# An antibody Fv against a YlxR domain

The target is a YlxR domain-containing protein from Actinomycetes, and the sequence used here may be only one domain of it.

Target sequence: MEPVRTCIGCRQRSEKSALLRVIEVDGRVEPDLSGSAPGRGAWLHPTPECCNEAVKRRAFGRALRAEITNTDTITQRLNG

The site brings together target residues S17 to L20, P31 and L33, P46 to E49, N52, and the helix from T75 to N79 with the terminal G80.

Starting Fv: VH: EVQLVESGGGLVQPKGSLKLSCAASGFTFSDYNLNWVRQAPGKGLEWVARIVVFGKIVVTYYADSVKDRFTISRDDSQSMLYLQMNNLKTEDTAMYYCVRYERGYWGQGTSVTVSS VL: DIQMTQSPASLSASVGETVTITCRASGNIDKYLAWFQQKQGKSPQLLVYNANSLADGVPSRFSGSGSGTQYSLKINSLQPEDFGSYYCQHRYELPWTFGGGTKLEIK

Numbering runs sequentially along each chain. All structures here are computed, and outcomes reflect predictions rather than measured affinities. Each candidate is compared with the parent, the best design up to that point.

## The light loops and their heavy neighbours

The light W96F variant is predicted to bind more strongly than the parent, here the starting design. In CDR-L3, W96 lies against target P48 and N79, while F96 keeps only P48, and light Y32 stops packing on target N52. The smaller ring may fit more comfortably, though the contacts alone do not explain the gain. The swap is carried forward.

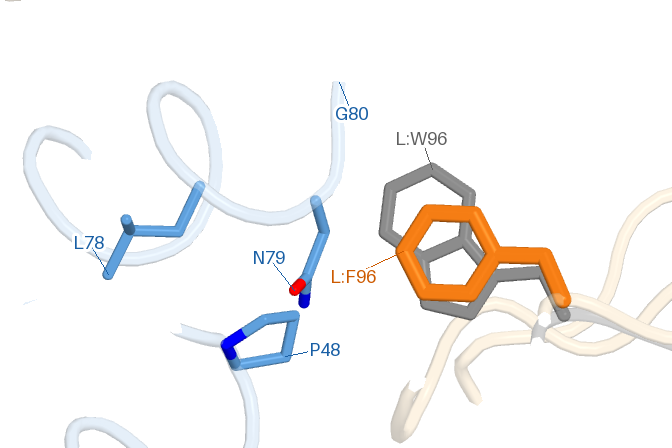
Light W96F beside target P48, L78, N79 and G80, with the old side chain gray, the new one orange and the target blue. Each close-up shows one of several predicted models, with close polar atoms joined by dashes; the discussion ignores those that don't recur across predictions.

Heavy G55A and I57V with light Y92T are expected to render the binder less potent. In CDR-H2, A55 loses a faint touch on target L33, and V57 gives up L20 and only grazes S17. Light T92 keeps the backbone hydrogen bond to target N52 but not the ring's packing. Heavy F54 also leaves target P31 and L33 for L19. Thinner nonpolar packing is a plausible cause, but no single swap can be blamed.

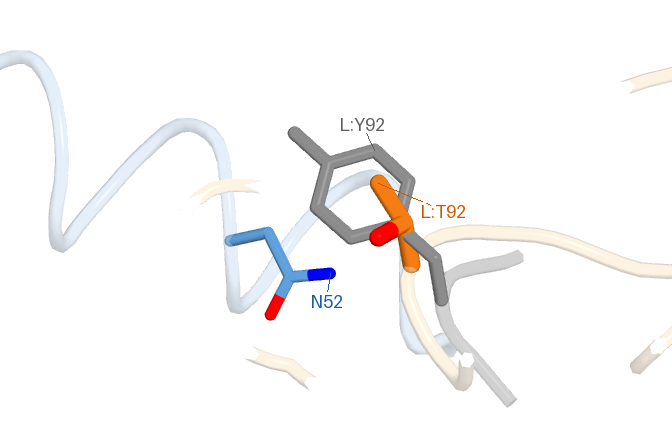
Light Y92T beside target N52.

Heavy D31S and G55R with light F96R leave the predicted hold far looser. The parent's heavy D31 and G55 only brush target R77 and L33, while light F96 rests on P48. The candidate has no reliable docked structure, so its contacts are unknown. Arginines may be too long and charged for these nonpolar surroundings.

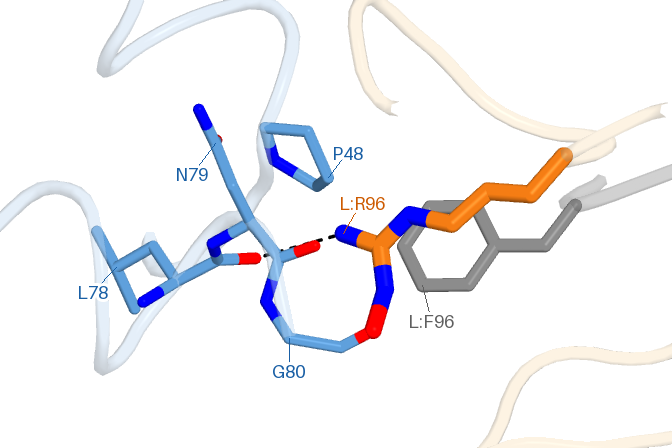
Light F96R near target P48, L78, N79 and G80.

The light R91S variant is expected to bind more weakly. Both residues make a backbone hydrogen bond to target N79, so the contacts do not account for the loss. Arginine may help fill space or support CDR-L3.

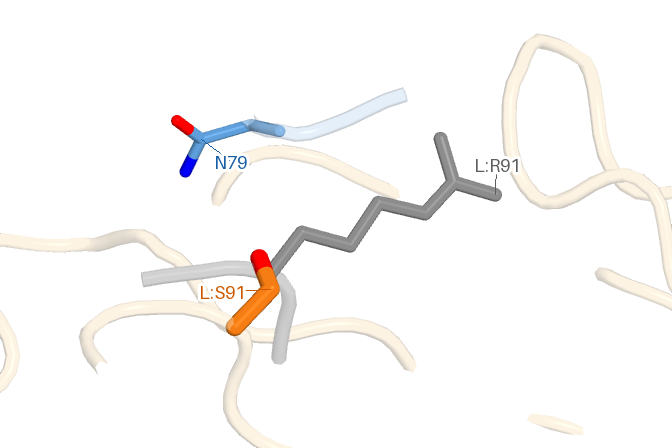
Light R91S beside target N79.

Light Y32F is predicted to leave the binder about as potent as the parent. In CDR-L1, Y32 skims target N52, T75 and N79, whereas F32 settles on T75. Elsewhere, heavy V53 loses its backbone hydrogen bond to target R77, and light E93 is no longer close to the like charge of target E49. These shifts may cancel, and the parent stays.

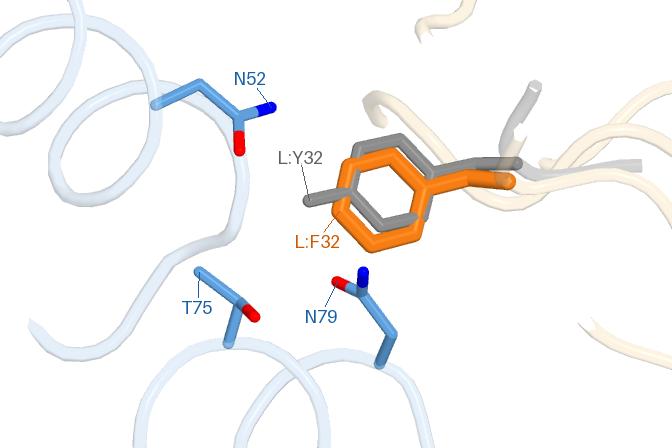
Light Y32F among target N52, T75 and N79.

## The light-chain rim

Light I29V leaves the modelled hold about as it was. Neither side chain at this CDR-L1 position makes lasting contact with the target, so a missing methyl group probably matters little. It is not kept.

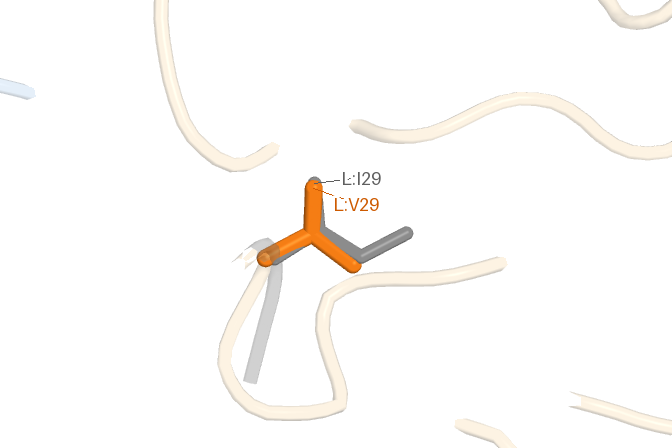
Light I29V, with no target residue near enough to draw.

The light N50T variant is expected to bind on par with the parent. It exchanges one small polar residue for another in CDR-L2, and neither engages the target. N50 stays.

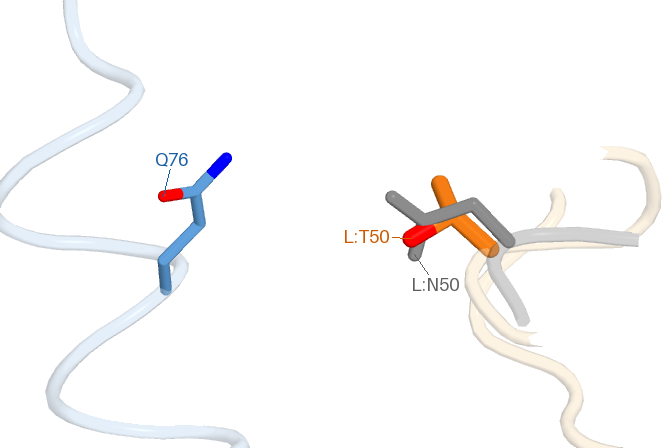
Light N50T near target Q76.

## The heavy loops and the light-chain edge

Heavy K56P with Y101F is predicted to yield an equally potent binder. Lysine and proline at 56 both just graze target L33, and either ring at 101, in CDR-H3, lies on target G80. The hydroxyl seems dispensable, but the pair is not adopted.

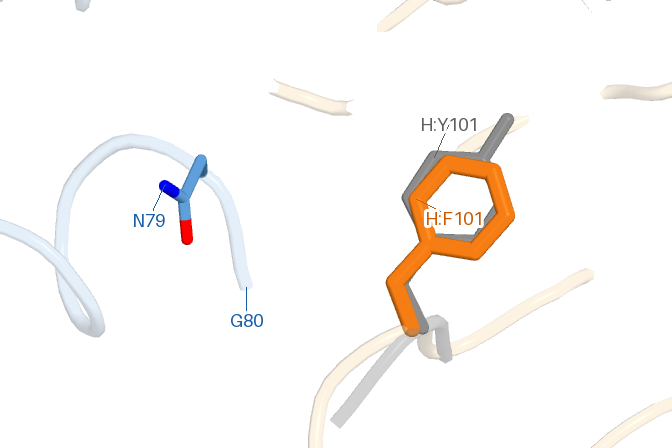
Heavy Y101F beside target N79 and G80.

Heavy I57L leaves the predicted hold tighter. I57 packs against target L20, whereas L57 spreads over A18, L19, L20 and P46. Leucine branches farther from the backbone, which probably suits the shape of this hydrophobic patch. The close approach of light E93 to target E49 also eases. This candidate becomes the parent.

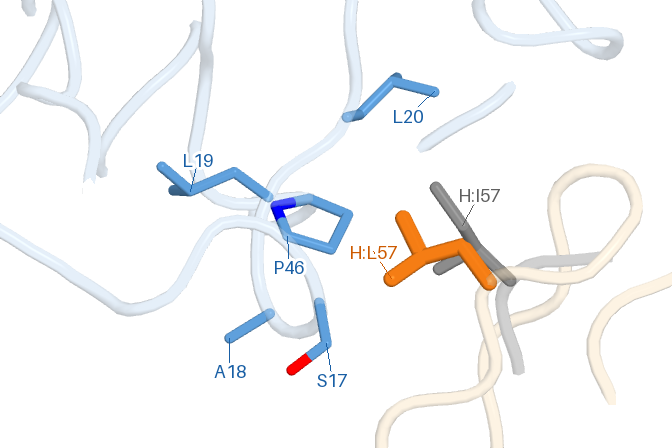
Heavy I57L against target S17, A18, L19, L20 and P46.

The light L94F variant is expected to match the parent in binding. L94 makes a backbone hydrogen bond to target E49, which F94 trades for packing on T47 and P48. Light Y32 gains a hydrogen bond to target N52 and packing on N52 and N79. The added contacts bring no clear benefit, and L94 stays.

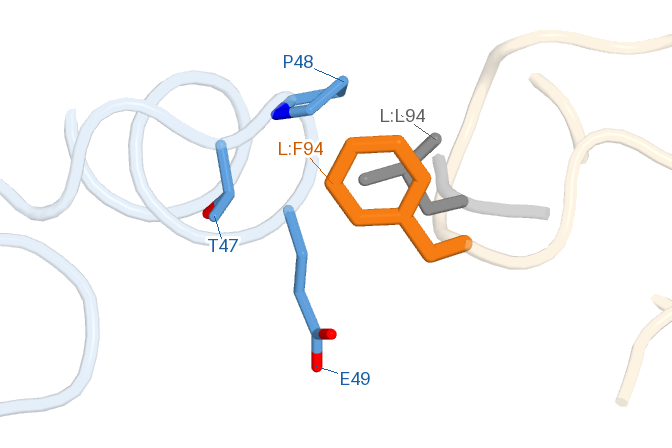
Light L94F beside target T47, P48 and E49.

Light N50A leaves the predicted potency about the same. In this parent N50 brushes target Q76, and alanine loses that touch. Light Y32 picks up target N79 while heavy L57 lets go of P46. As with threonine, position 50 appears to matter little, and the swap is dropped.

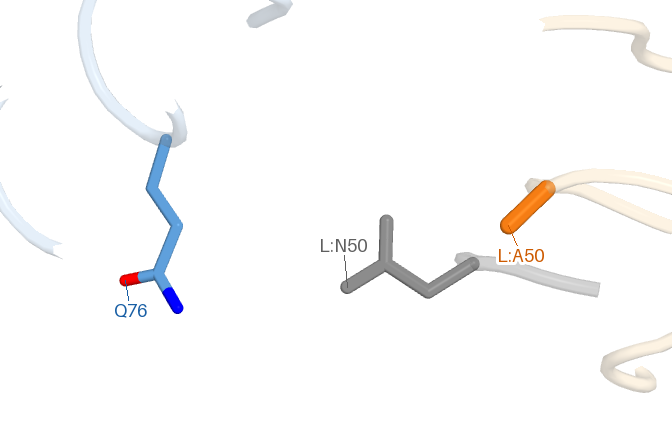
Light N50A near target Q76.

Light I29V with S53N, in CDR-L2, leaves the computed hold much as it was. Neither position has a stable target contact before or after. Heavy L57 slips off target L19 without evident cost, and the parent stands.

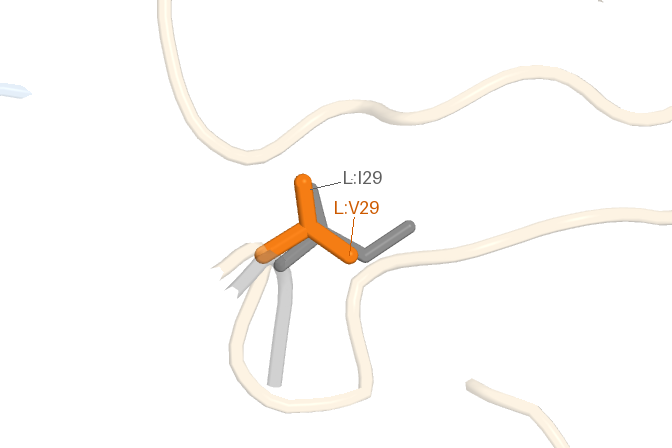
Light I29V, with no target residue close enough to show.

The variant with heavy L57G and light R91K and E93D is predicted to bind far more weakly. Glycine abandons the patch that leucine covers, and heavy F54 shifts toward target S17, A18 and L19, away from P31, L33 and R77. Light K91 packs on target N79 but lacks the backbone hydrogen bond, and D93 puts its negative charge near target E49. Both lost packing and repulsion could contribute.

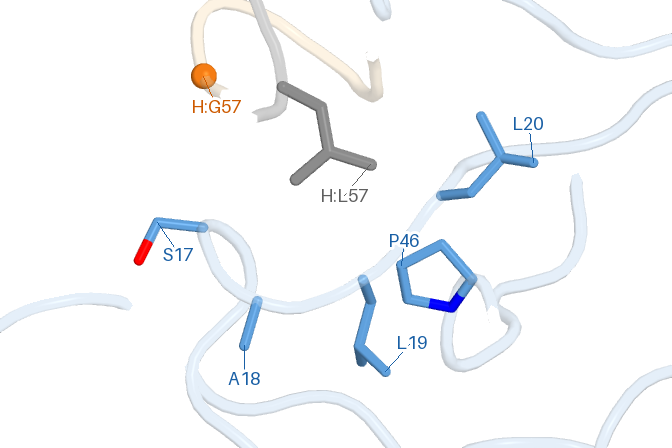
Heavy L57G by target S17, A18, L19, L20 and P46.

Heavy L57E, V59P and Y101N are expected to render the binder far less potent. In the parent, L57 covers the hydrophobic patch, V59 meets target P46 and Y101 meets G80. No trustworthy binding arrangement emerges for the candidate. A charge on the patch, a proline constraining CDR-H2 or the missing ring could each be responsible.

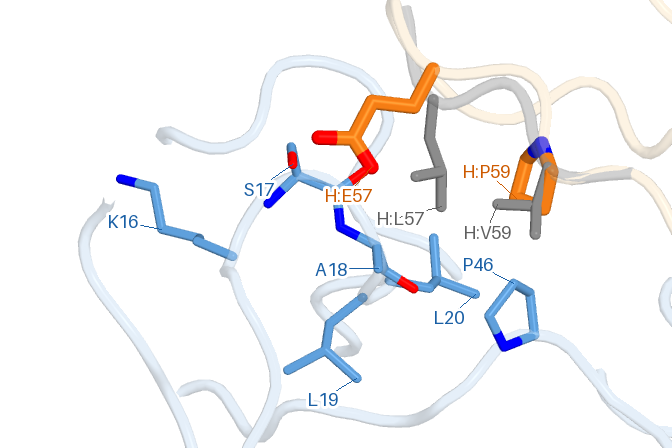
Heavy L57E and V59P, laid onto the parent's pose, near target K16, S17, A18, L19, L20 and P46.

## Around target E49 and the chain terminus

Light Y32F with E93A leaves the predicted hold tighter. F32 keeps the tyrosine's packing on target T75 and adds N52, while heavy L57 loses P46. A93 still rests on target E49, but without an acid facing an acid. Since Y32F alone was neutral in an earlier parent, charge removal is an attractive explanation, although E93A is never tested alone. Both swaps are carried forward.

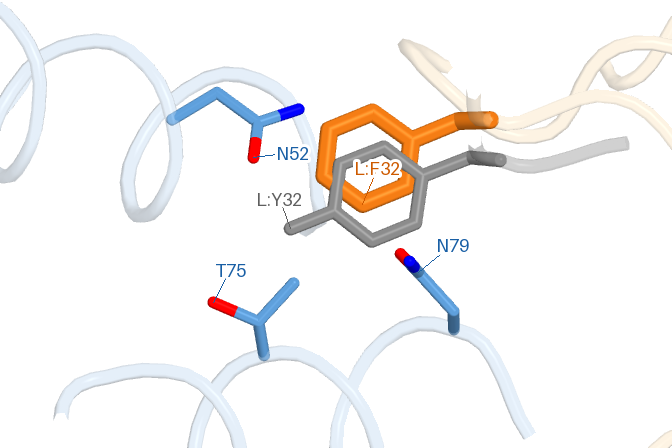
Light Y32F beside target N52, T75 and N79.

The variant with heavy L34M, Y101F and E102K is predicted to bind more strongly. Position 34, in CDR-H1, stays off the target, positions 101 and 102 lie on G80 before and after, and light R91 gains packing on target N79. Lysine may suit a terminal carboxylate at G80 better than glutamate does, but no salt bridge appears, and that charge would be absent if the natural chain continues. The gain belongs to the trio, which is kept.

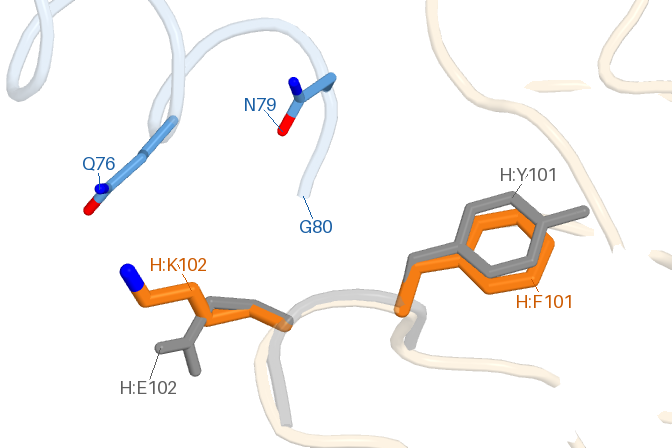
Heavy Y101F and E102K near target Q76, N79 and G80.

## What the target wants

The best design overall carries heavy L34M, I57L, Y101F and E102K with light Y32F, E93A and W96F. It is predicted to bind far better than the start, with a confidently modelled interface.

Final Fv: VH: EVQLVESGGGLVQPKGSLKLSCAASGFTFSDYNMNWVRQAPGKGLEWVARIVVFGKLVVTYYADSVKDRFTISRDDSQSMLYLQMNNLKTEDTAMYYCVRFKRGYWGQGTSVTVSS VL: DIQMTQSPASLSASVGETVTITCRASGNIDKFLAWFQQKQGKSPQLLVYNANSLADGVPSRFSGSGSGTQYSLKINSLQPEDFGSYYCQHRYALPFTFGGGTKLEIK

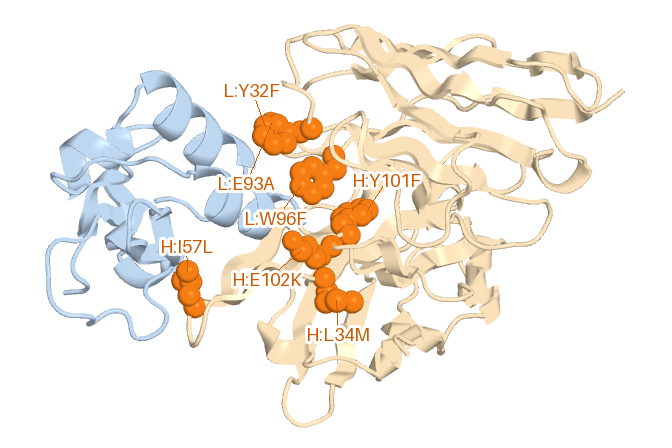
The final complex, with the target pale blue, the binder pale orange and side chains that differ from the start as orange spheres.

The predictions favor a hydrophobic CDR-H2. Heavy F54 spans target L20, P31, L33, P46, R77 and L78, leucine at heavy 57 covers L19 and L20, and heavy V52 and V59 meet P46. At the target's terminus, heavy D31, N33 and V53 hydrogen-bond to R77, and heavy R50 to the backbone of L78 and G80. These polar contacts and F54 are never swapped singly, so their importance is inferred from the models. The favored design also sets an aromatic ring at heavy 101 and lysine at 102 against G80.

On the light chain, the predictions favor phenylalanine at 96 on target P48 and arginine at 91 by N79. The best design also has rings at 92 and 32 for N52 and T75, and a small neutral residue at 93 facing E49. Light 94 accepts leucine or phenylalanine, and light 29, 50 and 53 seem indifferent to the mild swaps tried.

The predictions disfavor serine at light 91. On the less direct evidence of combined swaps, they also argue against shrinking or charging heavy 57, arginine at heavy 55 or light 96, and an acid next to target E49.